# A helical minibinder against Gluconobacter Cas2

The binder covers two helices and their neighbouring loops on the CRISPR-associated endonuclease Cas2 from Gluconobacter. This surface mixes prolines, leucines, methionine and tyrosine with polar and charged side chains, and the 67-residue minibinder meets it with two helices of its own.

Target sequence: MTSWIVSYDLRNAEGSQDYQPLWDYLKAHGAHRVQKSLWFLASPLSAKDLTKMLQSLIHPKDRILVAELVTNSWWVNAMPGTNDWVKANPPSR

Starting binder: MSKRRREAVERLITLLADFEFLAQQILRDKRTGASAERTRYREELFREMAEDFMEQFFAFLEEEEDD

Backbone model:
């Protein structure tokens, strides 16, 4: 199990793209929203496999980044519950 | 079972759950009349993920215990 940072840029220019599957996936996997467009997510998948799964839930022209959350990480004014999430899902390295 | 093999099983189980979720979204696209572009994009990614899964699954079946 690895803790991931997931960041996206969902383009409004494509109009009525339905992102509910993305929100449902993130919620089903206990992801925590840290910033407006950035989540922490625990998954046993590789970064590549996790990115492909998330890519399938957004528009082809949307942007997404998946990076490993490591112990040498820091944040300021994260959304409530971030520290508790990291305690429950600590970085593996 | 070794830690490495347990982790591999966990990844395989997670990919199977992801396949079910993705298949439901493909069906949802058909019910909601999603564009051909959106549907083709998801189906292409689904094919890629299935190929990756099969590679991981066969590698798992062919591995011996690490210790």
């Amino acid at each position: 199990m690895t803790s991931w940072i997931v960041s996206y840029d969902l383009r409004n220019a494509e109009g009525s793209q339905d992102y509910q599957p993305l929100w449902d996936y993130l919620k089903a996997h206990g992801a925590h929203r840290v910033q407006k467009s950035l989540w922490f997510l625990a998954s046993p998948l590789s970064a590549k496999d996790l990115t492909k799964m998330l890519q399938s839930l957004i528009h082809p022209k949307d942007r997404i980044l998946v990076a490993e959350l490591v112990t040498n990480s820091w944040w300021v004014n994260a959304m409530p519950g971030t520290n508790d999430w990291v305690k429950a899902n600590p970085p593996s390295r | 079972m070794s830690k490495r093999r347990r982790e591999a099983v966990e990844r395989l189980i997670t990919l199977l759950a992801d396949f079910e979720f993705l298949a439901q979204q493909i069906l949802r696209d058909k019910r909601t009349g999603a564009s051909a572009e959106r549907t083709r994009y998801r189906e292409e990614l689904f094919r890629e993920m299935a190929e990756d899964f099969m590679e991981q699954f066969f590698a798992f079946l062919e591995e011996e215990e690490d210790d």

All structures and binding outcomes here are computational predictions, and none has been measured. Each variant makes replacements in the best binder so far, the working design, and is compared with it.

## The aromatic contacts

The first variant combines D18S and Y41H. Binder D18 hydrogen-bonds to target Y25 and lies against Y25 and M53, while binder Y41 hydrogen-bonds to target Q55 and rests on Q55 and P60. The pair is predicted to be harmless but no improvement, and is not kept. Serine preserves the bond to target Y25 without the packing, and histidine bonds to the backbone of target Q55 and I58, so gains and losses may balance.

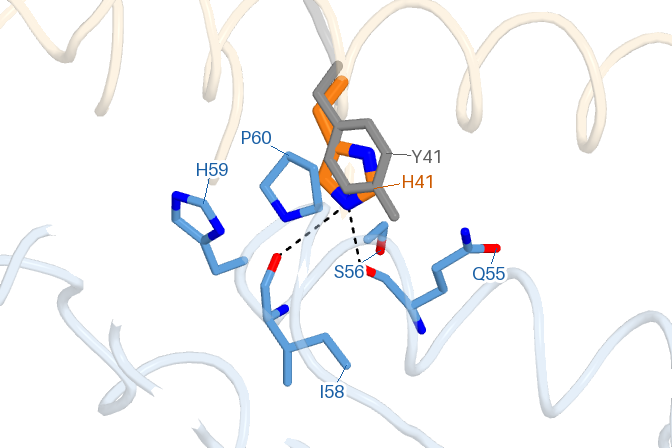
Y41H beside target Q55, I58 and P60, with the old side chain gray, the new one orange and the target's residues blue. The close-ups each come from a single predicted structure, whose polar contacts are dashed; only those that persist from model to model count as bonds in the text.

Y41H next comes with F21Y, at a phenylalanine surrounded by target P21, D24, Y25, M53 and L57. This is predicted to be very helpful, and both replacements enter the working design. The tyrosine gives up target D24 and M53 but hydrogen-bonds to the backbone of P21, while the histidine bonds to the backbone of Q55. Anchoring a packed ring by its hydroxyl may explain the gain, although F21Y is never tested alone.

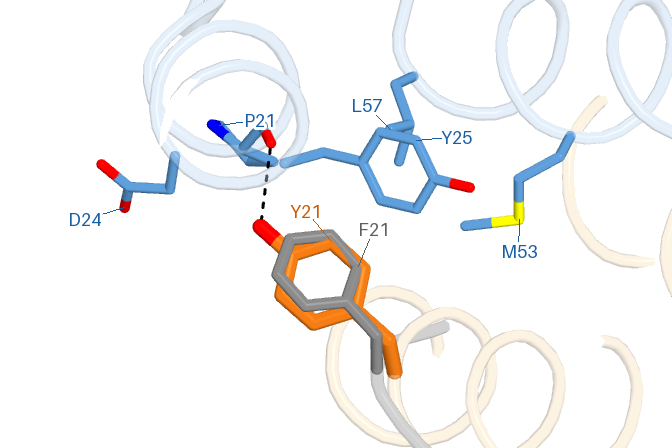
F21Y among target P21, D24, Y25, M53 and L57.

## The target's loops and charged edge

R4K changes a residue with no lasting target contact, and E10R one that leans on target P44. Together they are predicted to be neutral and are left behind. The lysine stays unengaged and the arginine also reaches target M1, a contact perhaps too peripheral to matter.

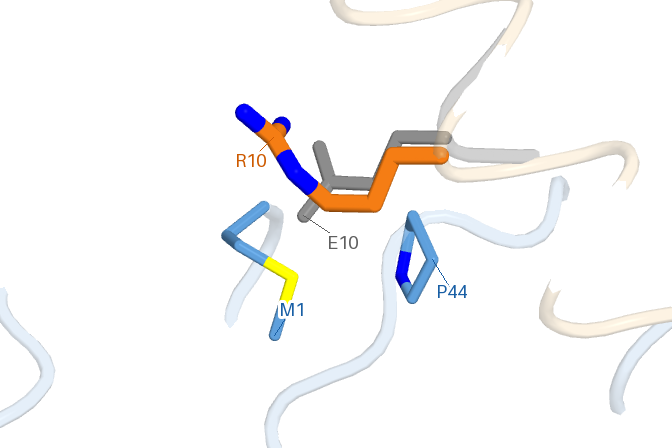
E10R next to target M1 and P44.

E10Y, L15N and E37H replace residues touching target P44, target L45 and D49, and target P60, respectively. The combination is predicted to be harmful. Both new rings keep the old partners, and tyrosine adds target M1, but asparagine only grazes the leucine's site. Lost hydrophobic packing there is a plausible cause.

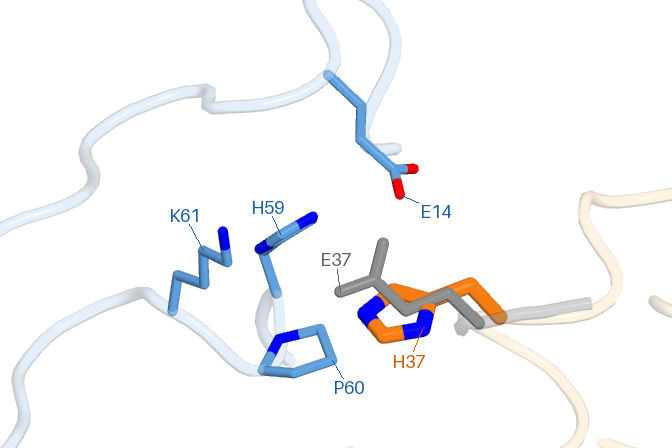
E37H near target H59, P60 and K61.

Binder R42 hydrogen-bonds to the backbone of target S56, and binder D52 forms a salt bridge with target K52 while close to the like-charged D49. Making R42A and D52Q together is predicted to be very harmful. The binder can no longer be placed reliably, so there are no new contacts to read. Losing the arginine's backbone bond, the salt bridge or both may be responsible.

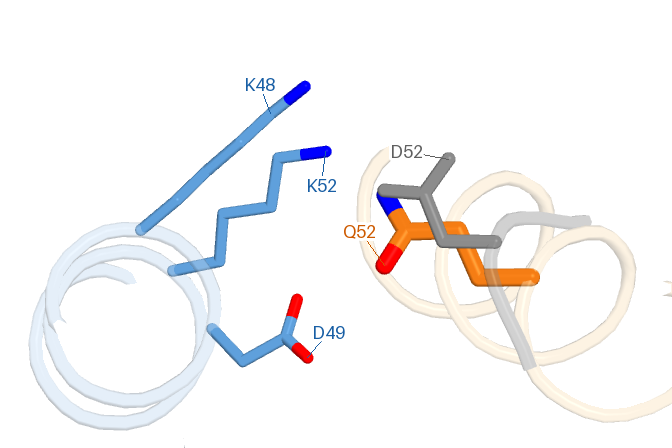
D52Q with target K48, D49 and K52.

E10L revisits the contact with target P44, and M49L changes a methionine lying on target K52 and M53. These are predicted to be helpful, and both are carried forward. The leucines keep those partners, binder L49 adds target D49, and binder D52 gains a salt bridge to target K48. Leucine may suit the proline ring better than glutamate does, and may also settle the second helix.

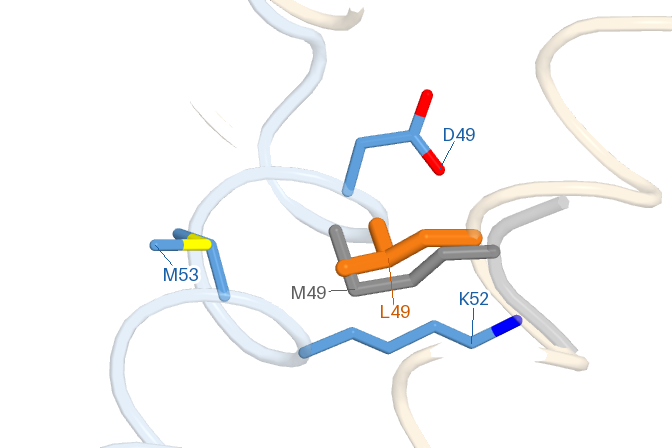
M49L against target D49, K52 and M53.

E48S removes a glutamate paired with target K52, while L49I reshapes the new leucine on target D49, K52 and M53. The predicted effect is harmful. Serine offers K52 only a hydrogen bond, isoleucine loses D49, and the bridge to target K48 disappears. Both weaker charge pairing and a less suitable shape could contribute.

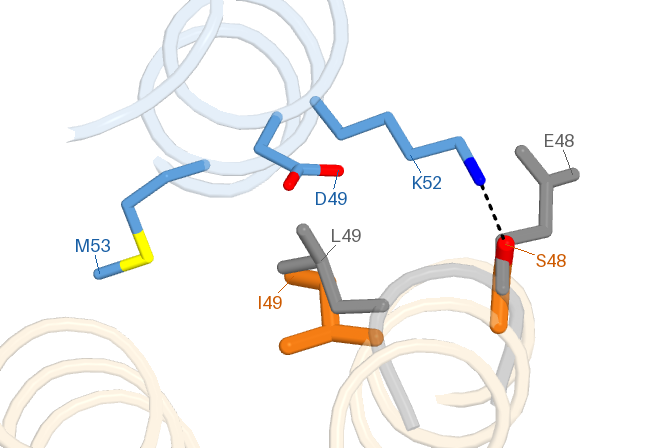
L49I and E48S facing target D49, K52 and M53.

L10E restores glutamate against target P44, and E48D shortens the side chain bridging to target K52. This too is predicted to be harmful. Both residues still touch their partners, but the aspartate makes no salt bridge, probably for lack of reach. Putting charge back on the proline may add to the cost.

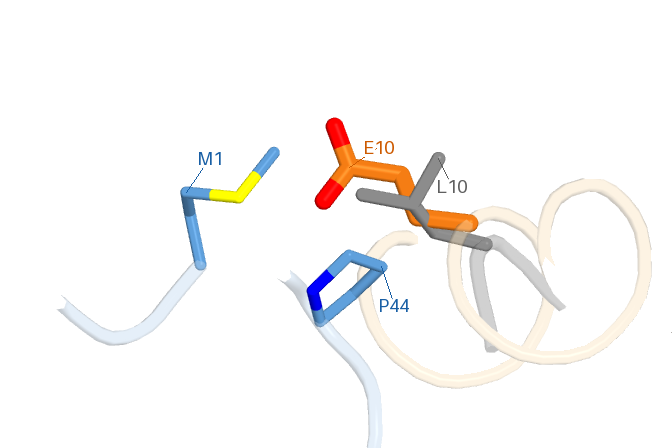
L10E beside target M1 and P44.

## The central helical surface

D18R and Y21M replace the residues that hydrogen-bond to target Y25 and the P21 backbone and also cover M53 and L57. The change is predicted to be severely harmful, and no dependable binding arrangement emerges. A long cation may fit poorly here, and methionine supplies neither the ring nor the hydroxyl of tyrosine.

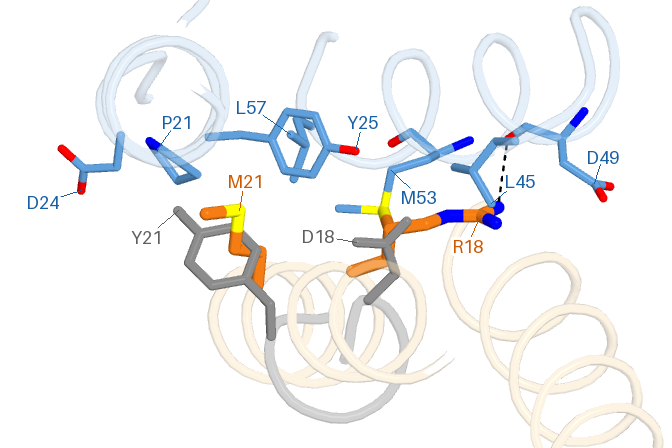
Y21M and D18R with target P21, Y25, M53 and L57.

On the second helix, E37D alters a contact with target P60, and L45P a leucine spanning target K52, Q55 and S56. A strongly harmful effect is predicted. Aspartate has no steady partner and proline loses Q55. Lacking a backbone amide hydrogen, proline probably also disturbs the helix.

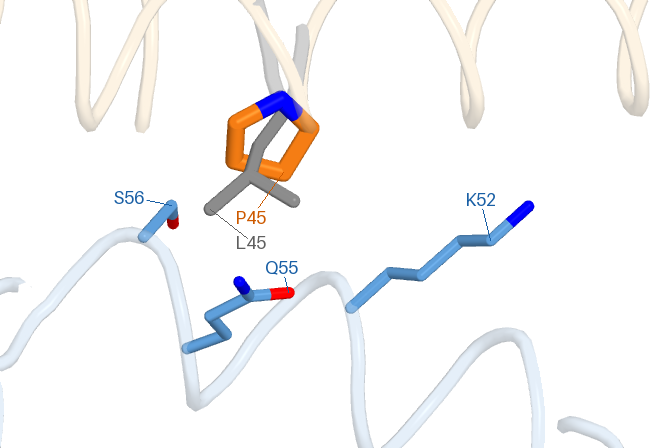
L45P opposite target K52, Q55 and S56.

T14I, L22S and H41V come together. The threonine rests on target P44 and L45, the leucine on target S56, and the histidine by now bonds to the backbone of both target Q55 and I58. The trio is predicted to be very harmful and leaves the binder's placement uncertain. Valine cannot make those bonds and serine offers little packing, but the individual effects cannot be separated.

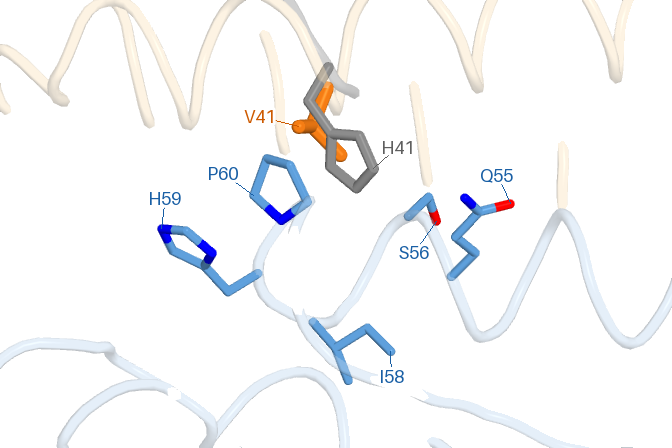
H41V, with the variant laid onto the earlier design's pose, near target Q55, I58 and P60.

R38T replaces an arginine that just brushes target D18, and E48W the glutamate paired with target K52. This variant is predicted to be harmless, though without benefit, and is not adopted. Threonine skims target Q17, while tryptophan lies along target K48 and K52. Packing on the lysines' aliphatic stems may compensate for lost salt bridges.

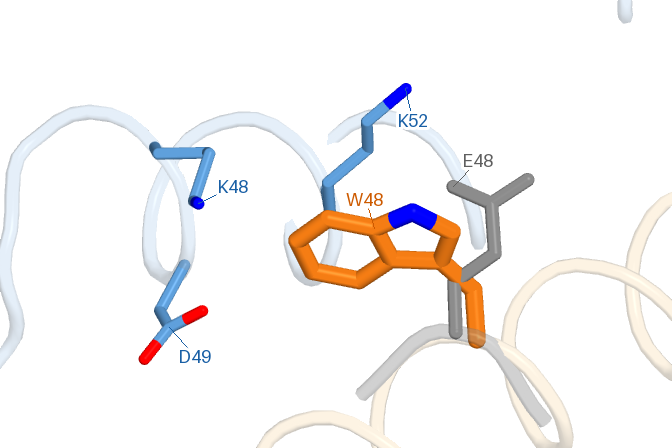
E48W alongside target K48, D49 and K52.

## Around target D49 and Y25

L45F enlarges the leucine on target K52, Q55 and S56, and D52S removes the aspartate bridging to target K48 and K52. The pair is predicted to be harmful. Phenylalanine keeps the same partners and serine hydrogen-bonds to target D49, but binder H41 no longer packs against Q55. The larger ring may be crowding that histidine.

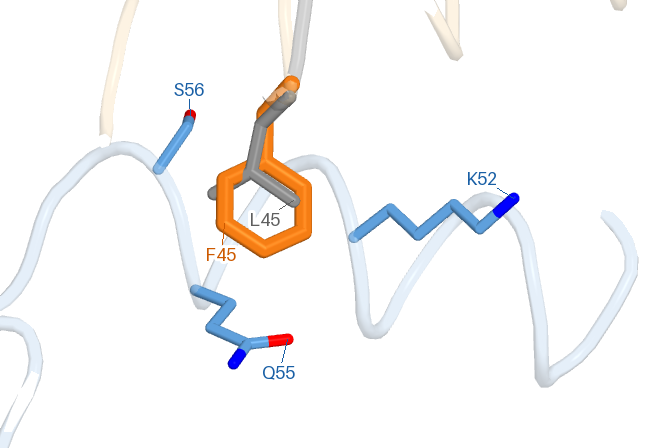
L45F over target K52, Q55 and S56.

Binder E37 touches target P60, and binder Q56 hydrogen-bonds to target D49. Their replacements, E37L and Q56R, are predicted to be harmful. Yet leucine keeps P60, and arginine forms a salt bridge with D49 and a hydrogen bond to target S46. Apart from a lost bridge between binder D52 and target K48, the contacts offer little explanation.

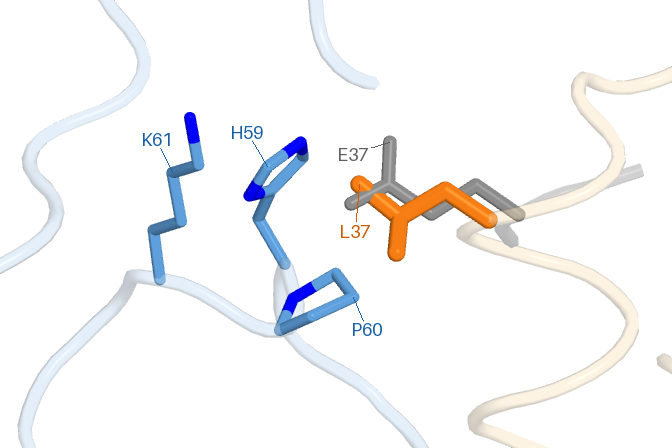
E37L near target H59, P60 and K61.

D18S and D52S remove two aspartates, the first on target Y25 and M53, the second paired with target K48 and K52. Together they are predicted to be very harmful. Binder S18 retains only M53, and S52 bonds to target D49. Giving up the Y25 hydrogen bond and these salt bridges at once may loosen both helices.

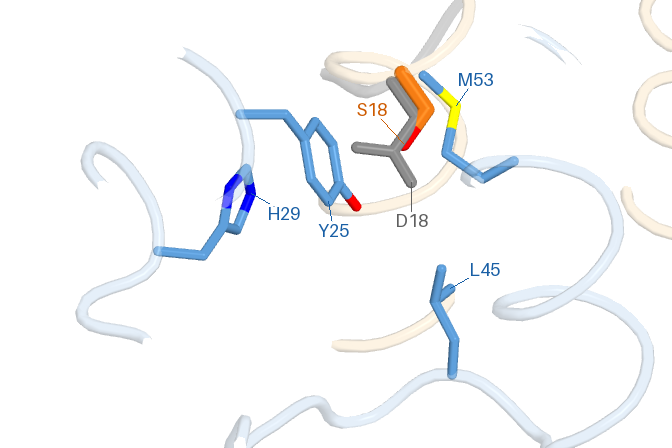
D18S with target Y25, H29, L45 and M53.

D52S, at the same lysine-paired aspartate, now joins R5Q, which has no steady partner, and Q25L, at a glutamine on target P21. This combination is predicted to be helpful, and all three are kept. Leucine stays on P21, serine again bonds to target D49, and binder L22 shifts from target S56 to M53. Serine avoids the repulsion from D49, but it also appears in two harmful variants, so a more hydrophobic cover for P21 may be the difference.

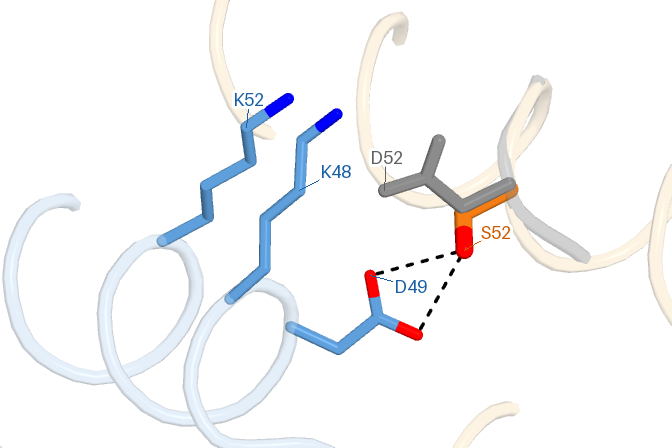
D52S beside target K48, D49 and K52.

D18S is tried against target Y25 and M53 again, with T39I at a position lacking stable contact. The predicted effect is neutral, and the working design stands. Isoleucine finds no partner, while serine keeps M53 and the Y25 hydrogen bond. Serine seems to be tolerated here when that bond survives.

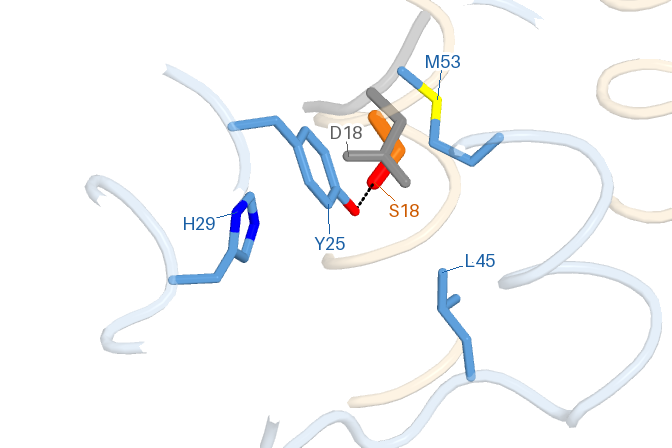
D18S facing target Y25, H29, L45 and M53.

## The whole interface

The best design carries R5Q, E10L, F21Y, Q25L, Y41H, M49L and D52S. It is predicted to bind far better than the starting binder, with a confidently modelled interface.

Final binder: MSKRQREAVLRLITLLADFEYLAQLILRDKRTGASAERTRHREELFRELAESFMEQFFAFLEEEEDD

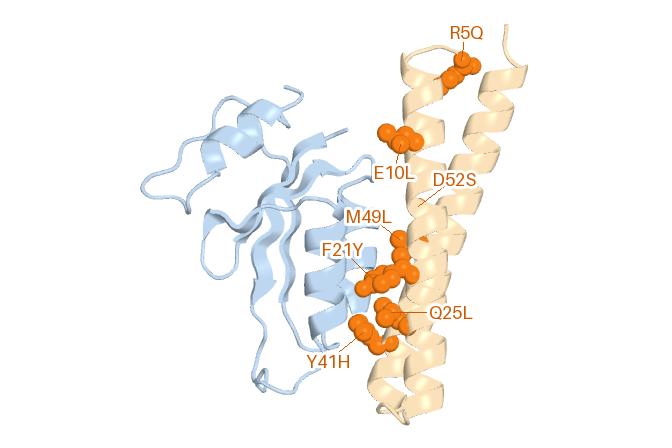
The final complex, with the target pale blue, the binder pale orange and side chains that differ from the start as orange spheres.

On the binder's first helix, the predictions favor leucines at 10 and 25 over target P44 and P21, a tyrosine at 21 that both packs and bonds to the target backbone, and a small hydrogen-bonding residue at 18 for target Y25. Binder T14, L15 and L22 complete the packing on target L45 and M53.

On the second helix, they favor H41 and R42 for the backbone of target Q55, S56 and I58, and leucines at 45 and 49 along the target helix. Position 48 does best with enough length to engage target K52 by charge or broad packing, while neutral hydrogen-bond donors at 52 and 56 suit target D49.

Since the replacements all come in combinations, the warnings are inferences too. The predictions argue against proline or a bulky ring at binder position 45, small polar residues at 15, 22 or 48, and above all combinations that strip away the hydrogen bonds made by binder positions 18, 21, 41 and 42.